The target is an adhesin from Neisseria.

Target sequence: MMKKFLYMFLLFIPLSAYSGTYRVNKTGLLLQTKHLKNGNIQFDIYNSRNSGKNSLVQGVAKLKSGDLEINTDEETGLGYDVDEYIHDKNQCFISIRLDVEKGKKGSLKTSCPKQNELRHLNLPILKIK

Starting binder sequence: DELFREIMAMSEGEIDALEAEMQRELKRRVGSLPEAEIQLDRAFKLLRRTKKSDLPEAAKRGAFSRFLRRLQRAFAIQ

Every structure and every effect on binding described here comes from computation, not from an experiment.

## Trial 1: Arg70Asp

From what the model says, Arg70Asp likely diminishes binding relative to the starting binder, which remains the parent. In helix 4, the binder's Arg70 forms a salt bridge with target Asp83 and rests against Val100. Aspartate would put like charges together at Asp83, a plausible reason why the variant cannot be placed reliably on the target.

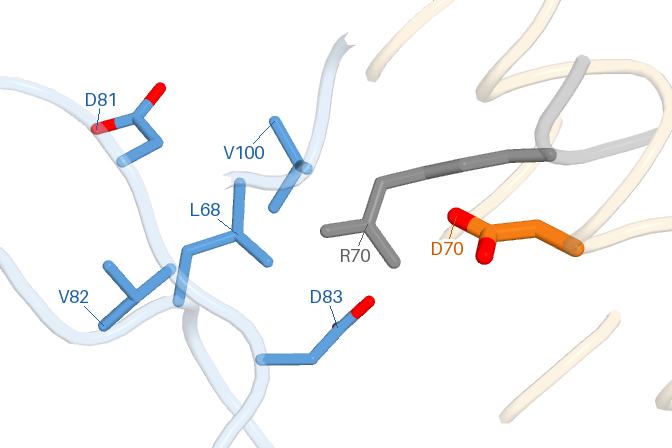
Arg70Asp, with the old side chain in gray, the new one in orange and target residues, including Asp81, Asp83 and Val100, in blue. Throughout, dashed lines are the polar contacts of just the one model drawn; a bond that most other predictions lack is treated as absent in the text.

## Trial 2: Arg69Glu

Predicted affinity after Arg69Glu stands below that of the parent, so the mutation is dropped. Arg69, also in binder helix 4, hydrogen-bonds to target Tyr18 and the backbone of Glu101. The variant has no dependable binding geometry, but repulsion between the new glutamate and target Glu101 may explain the loss.

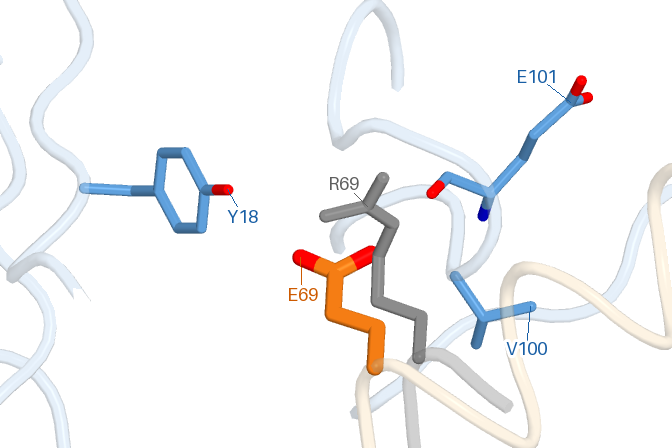
Arg69Glu beside target Tyr18, Val100 and Glu101.

## Trial 3: Glu35Asn

If you make Glu35Asn in this binder, predicted binding goes up sharply, and the variant becomes the parent. In binder helix 3, Glu35 lies against target Asn38, Gly39 and Leu63 and hydrogen-bonds to Asn40. Asparagine keeps the Asn40 and Leu63 interactions and adds a hydrogen bond to the backbone of Asn38. The shorter, neutral amide can donate hydrogen bonds, which probably suits this exposed backbone. Elsewhere, binder Arg73 loses contact with target Tyr18.

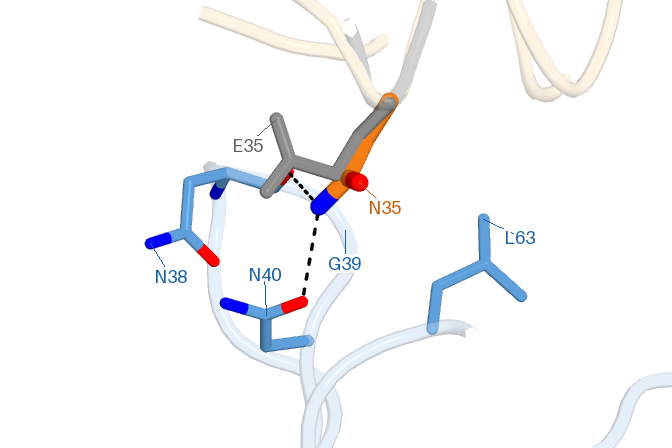
Glu35Asn among target Asn38, Gly39, Asn40 and Leu63.

## Trial 4: Arg49Asn

The Arg49Asn variant is predicted to engage the target about as strongly as the parent, and is not kept. Arg49, in binder helix 3, pairs with target Asp67 and leans on Leu68, whereas asparagine only grazes Leu68. Binder Arg29 also loses contact with target Leu11. The salt bridge appears dispensable.

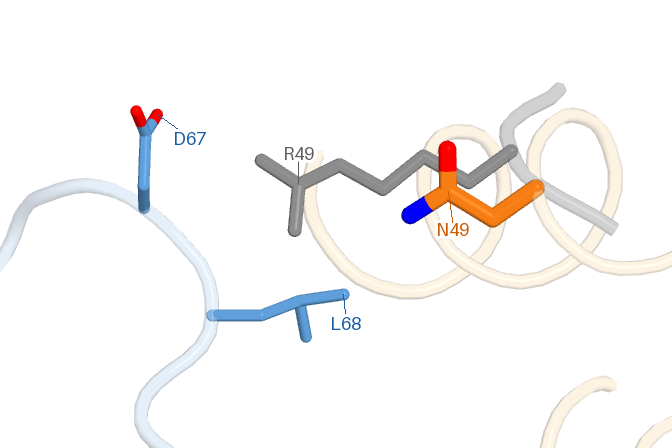
Arg49Asn next to target Asp67 and Leu68.

## Trial 5: Asn35Gly

When Asn35Gly is modeled, the complex is strongly destabilized, so the parent keeps Asn35. Glycine has no side chain to hydrogen-bond with target Asn38 and Asn40 or to cover Leu63, and the binder's placement becomes uncertain. Its flexibility may also weaken helix 3.

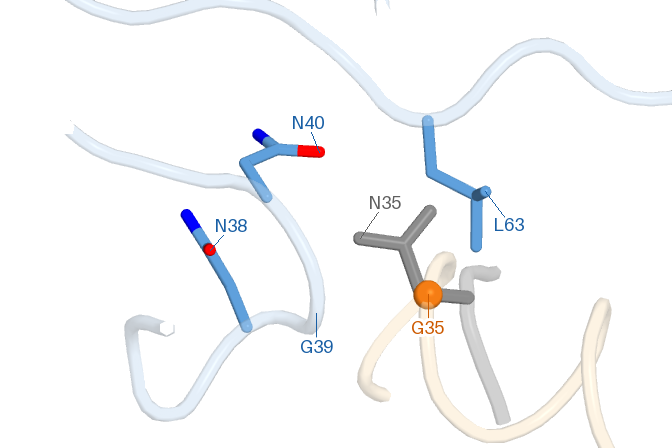
Asn35Gly with target Asn38, Gly39, Asn40 and Leu63.

## Trial 6: Arg69Ile

According to the model, Arg69Ile likely enhances binding, and it is carried forward. In the current parent, Arg69 only brushes target Val100 and Glu101. Isoleucine sits against Glu101, while binder Arg29 loses contact with target Leu11. Given the earlier result with glutamate, this position seems to favor compact nonpolar packing and to need no positive charge.

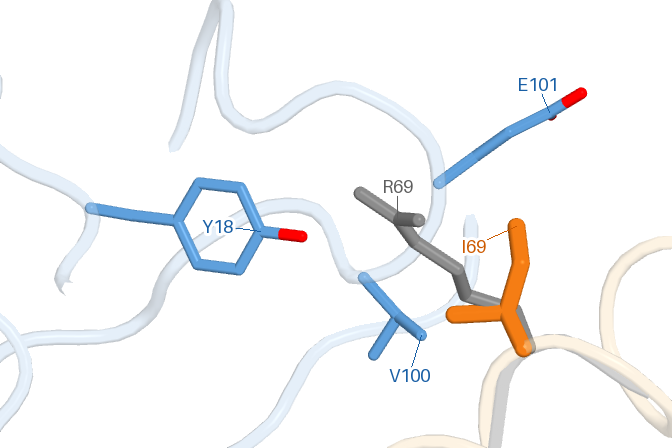
Arg69Ile near target Tyr18, Val100 and Glu101.

## Trial 7: Asn35Thr

Computed affinity after Asn35Thr falls below that of the parent, which stays unchanged. Threonine retains the hydrogen bond to the backbone of target Asn38 and contacts Gly39 and Leu63, but the bond to Asn40 is gone. Its hydroxyl probably cannot bridge both partners as the asparagine amide does.

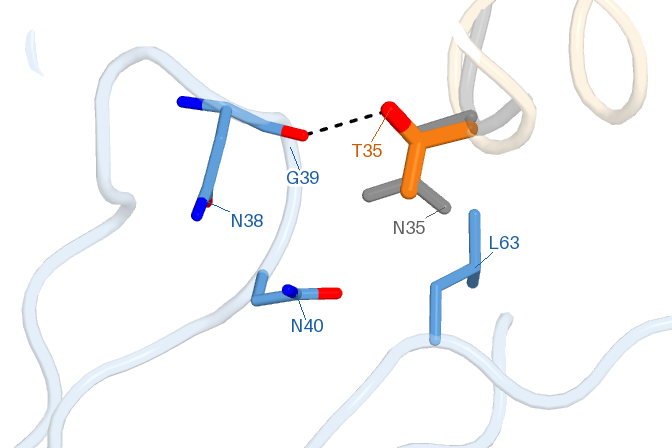
Asn35Thr facing target Asn38, Gly39, Asn40 and Leu63.

## Trial 8: Ile77Lys

If you make Ile77Lys, predicted binding drops steeply, and the mutation is set aside. Ile77, in the binder's C-terminal loop, nestles against target Asn38 and Gly39. Lysine makes only slight contact with target Lys37, and the backbone hydrogen bond between binder Gln78 and that residue disappears. A hydrophobic side chain here may hold the tail in position.

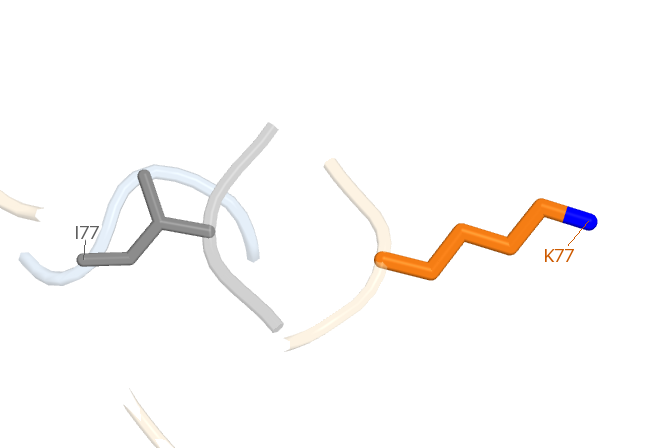
Ile77Lys, with the old binder laid onto the new pose and no target residue close enough to be drawn.

## Trial 9: Ser65Lys

The Ser65Lys variant is expected to bind about as strongly as the parent, which keeps serine. Ser65, in binder helix 4, scarcely reaches target Glu101, while lysine forms a salt bridge with it. The cost of ordering and desolvating a flexible lysine may cancel the attraction.

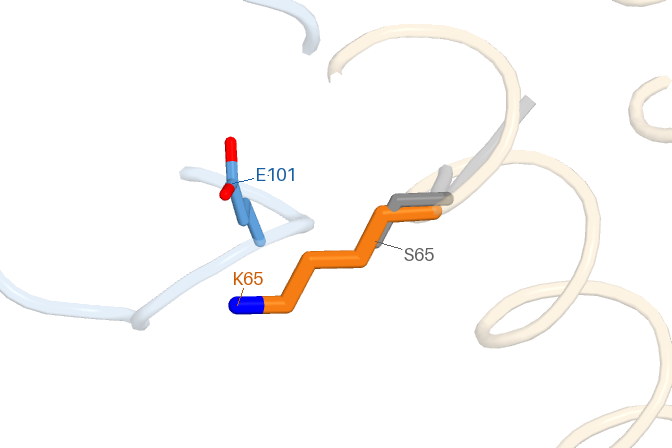
Ser65Lys opposite target Glu101.

## Trial 10: Ile38Lys

Modeling Ile38Lys greatly destabilizes the predicted complex, so it is not adopted. Ile38, in binder helix 3, fits against target Leu63 and Ser65. With lysine, the model finds no trustworthy arrangement of the partners. A charged, flexible side chain is probably a poor substitute for nonpolar packing at Leu63.

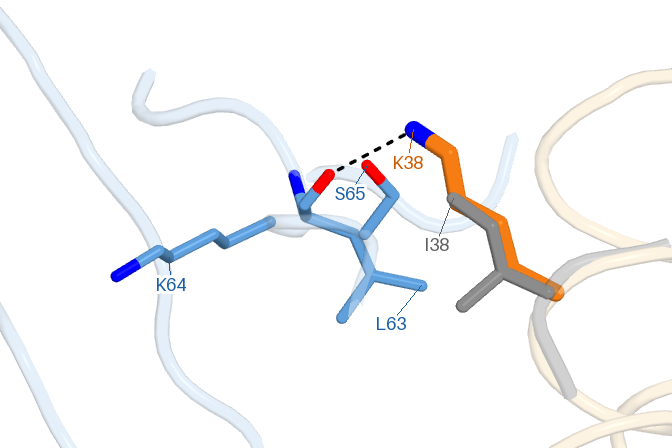
Ile38Lys alongside target Leu63, Lys64 and Ser65.

## Trial 11: Met22Val

The model suggests that Met22Val has little effect on binding, and the parent stands. Met22, in binder helix 2, rests on Leu6 of the target's N-terminal helix, which the shorter valine hardly reaches. Close packing here seems to contribute little.

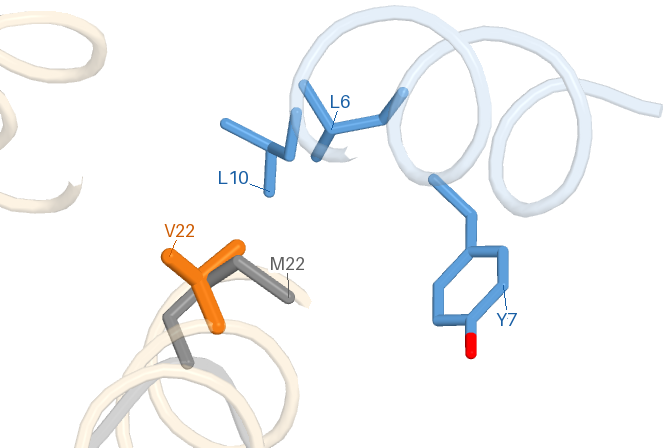
Met22Val with target Leu6, Tyr7 and Leu10.

## Trial 12: Arg29Leu

Predicted affinity after Arg29Leu is roughly level with the parent's, so arginine stays. Neither side chain holds a steady target contact from this position in binder helix 2, consistent with the neutral result. Elsewhere, binder Glu21 gains a salt bridge with target Lys3, and binder Leu3 loses contact with target Phe5.

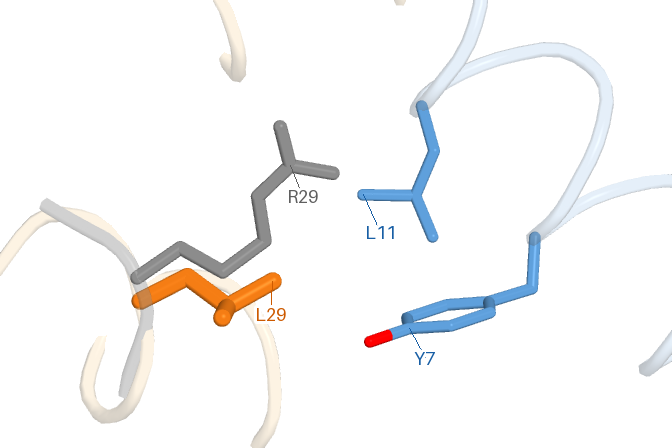
Arg29Leu shown with target Tyr7 and Leu11.

## Trial 13: Arg42Lys

If you make Arg42Lys, predicted binding goes up, and this variant becomes the parent. Arg42, in binder helix 3, hydrogen-bonds to the backbone of target Lys64 and Gly66, contacts Leu68 and forms a salt bridge with Asp83. Lysine keeps the Lys64 and Leu68 interactions and adds packing against target Ser65, while binder Lys45 takes over the bond to Gly66. A better fit along this target loop may outweigh the lost salt bridge.

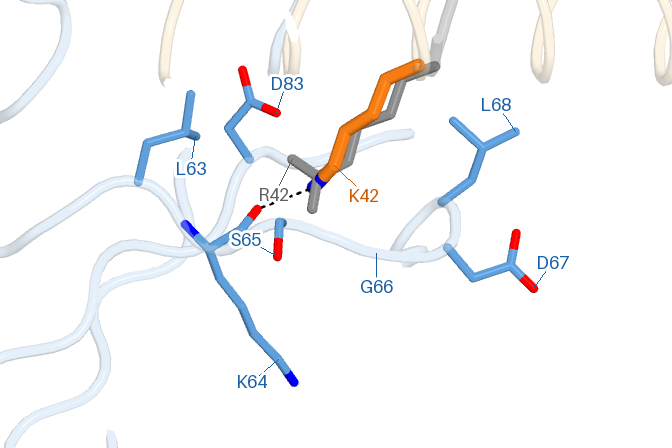
Arg42Lys beside the target stretch from Leu63 to Leu68, and Asp83.

## Trial 14: Gln39Val

The Gln39Val variant is predicted to hold the target about as well as the parent, and is not retained. Gln39, in binder helix 3, lies against target Leu63 and hydrogen-bonds to Asp83. Valine only skims Leu63, and binder Lys42 loses contact with target Leu68. The contacts do not explain why these losses are tolerated.

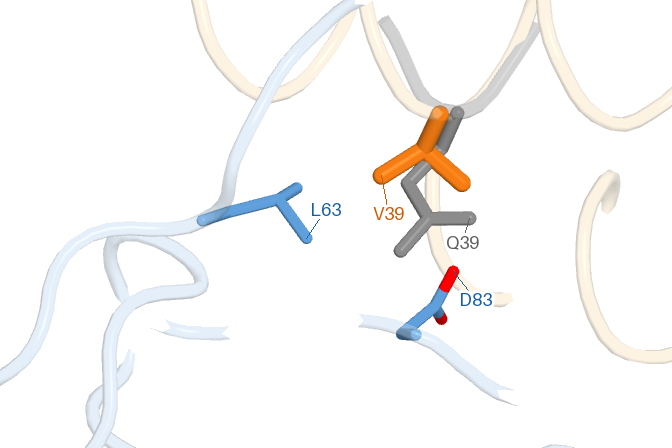
Gln39Val near target Leu63 and Asp83.

## Trial 15: Ile77Ala

When Ile77Ala is modeled, the complex is destabilized, so isoleucine stays. Alanine gives up the packing against target Asn38 and Gly39 and only grazes Lys37. The binder also shifts: its Glu21 and Arg29 gain contacts with target Tyr7 and Leu11, respectively, while its Leu3 and Ile7 leave target Phe5. A methyl group is probably too small to seat the tail.

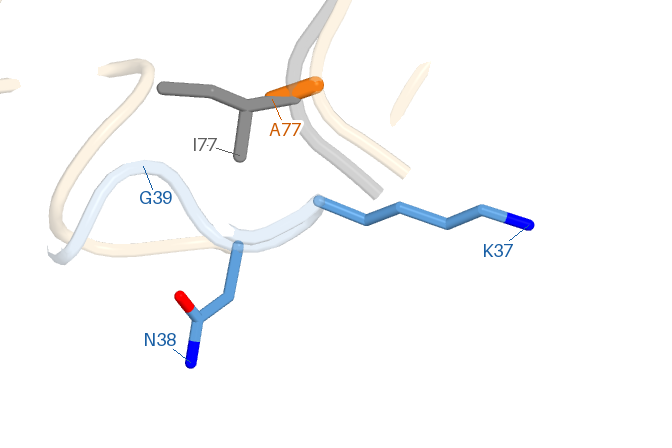
Ile77Ala with target Lys37, Asn38 and Gly39.

## Trial 16: Ile77Leu

From what the model says, Ile77Leu likely leaves binding about the same, and the parent is unchanged. Leucine covers target Asn38 and Gly39 as isoleucine does. Together with the lysine and alanine results, this suggests that hydrophobic bulk matters more here than exact branching.

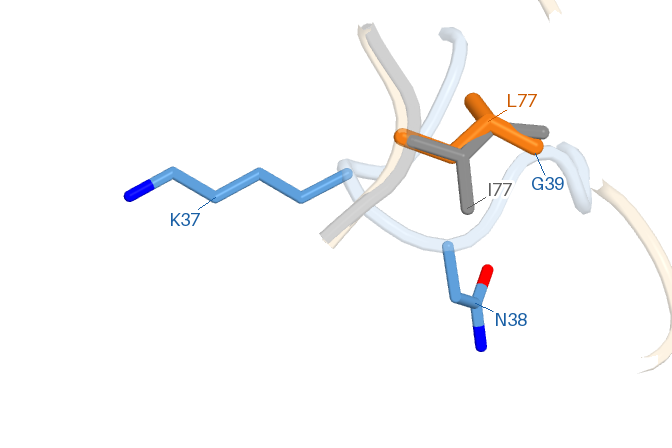
Ile77Leu beside target Lys37, Asn38 and Gly39.

## Trial 17: Leu68Val

Computed affinity after Leu68Val stands about level with the parent's, and leucine remains. The binder's Leu68, in helix 4, makes marginal contact with target Phe9, and valine is similarly marginal at Leu10. Binder Leu3 moves from target Phe5 to Leu6, while binder Ile7 and Arg66 lose packing with target Phe5 and Glu101, respectively. The position appears peripheral.

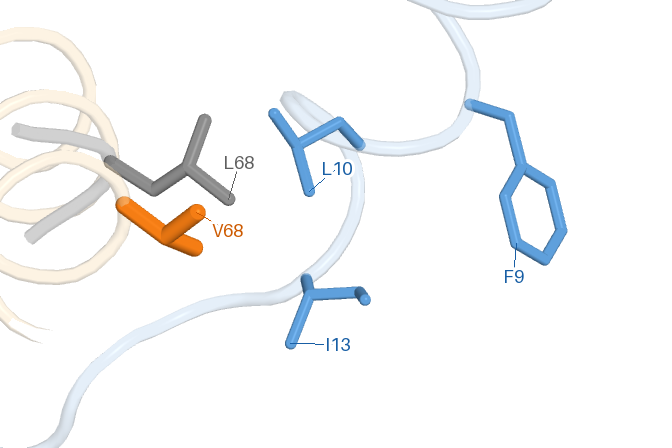
Leu68Val near target Phe9, Leu10 and Ile13.

## Trial 18: Glu25His

If you make Glu25His, predicted binding essentially stays put, so it is not carried forward. Glu25, in binder helix 2, has no lasting target contact, and histidine only brushes target Leu6. A new contact between binder Met10 and target Met2 brings no evident benefit.

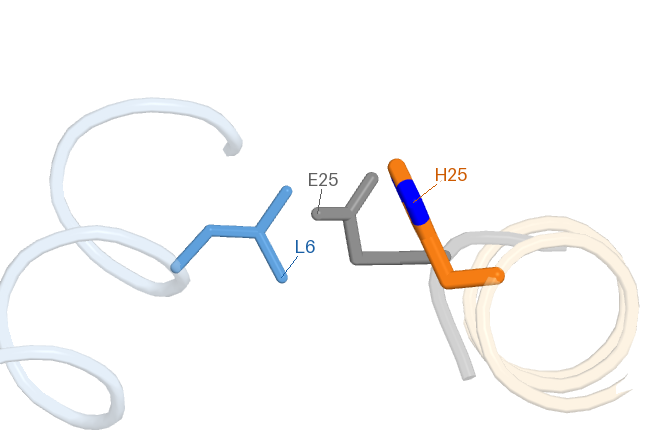
Glu25His next to target Leu6.

## Trial 19: Leu3Phe

The Leu3Phe variant is expected to engage the target about as strongly as the parent, which keeps leucine. In binder helix 1, Leu3 lies against target Phe5 and Met8, whereas phenylalanine meets Phe5 and Leu6. The ring seems to trade one hydrophobic contact for a comparable one.

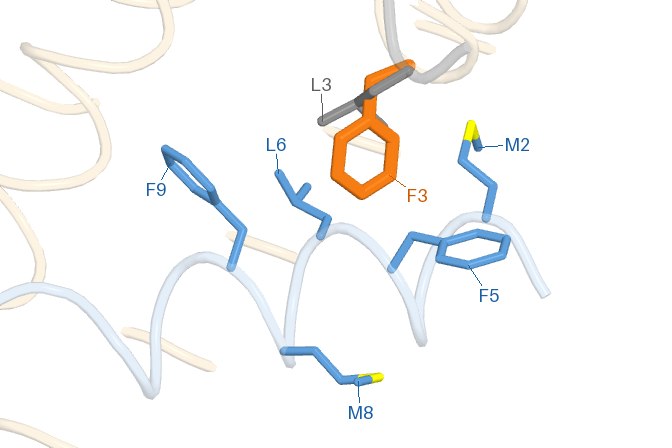
Leu3Phe among target Met2, Phe5, Leu6, Met8 and Phe9.

## The best design and what the target favors

The best design carries Glu35Asn + Arg42Lys + Arg69Ile. Its predicted binding is far better than that of the starting binder, and its interface is modeled with confidence.

Final binder sequence: DELFREIMAMSEGEIDALEAEMQRELKRRVGSLPNAEIQLDKAFKLLRRTKKSDLPEAAKRGAFSRFLIRLQRAFAIQ

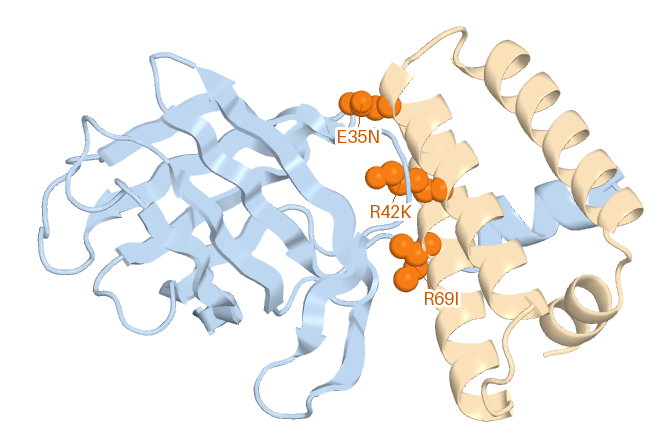
The whole final complex, with the target in pale blue, the binder in pale orange and the side chains of Glu35Asn + Arg42Lys + Arg69Ile as orange spheres.

The predictions favor an interface carried by binder helices 3 and 4 and the C-terminal tail. In helix 3, position 35 does best with asparagine, whose short amide links the backbone of target Asn38 with Asn40. Glutamate, threonine and glycine all fare worse. Position 38 favors nonpolar isoleucine against target Leu63, and position 42 prefers lysine to arginine along the target loop from Lys64 to Leu68.

In helix 4, the predictions favor isoleucine at position 69 against target Glu101, and arginine at position 70 paired with target Asp83. In the tail, position 77 calls for a bulky aliphatic residue, isoleucine or leucine, against target Asn38 and Gly39.

The mutations tried near the target's hydrophobic N-terminal helix make little predicted difference, as do adding a salt bridge at binder position 65 and removing one at position 49. The changes to avoid in the binder are acidic residues at positions 69 and 70, alanine at 77 and, above all, glycine at 35 or lysine at 38 or 77.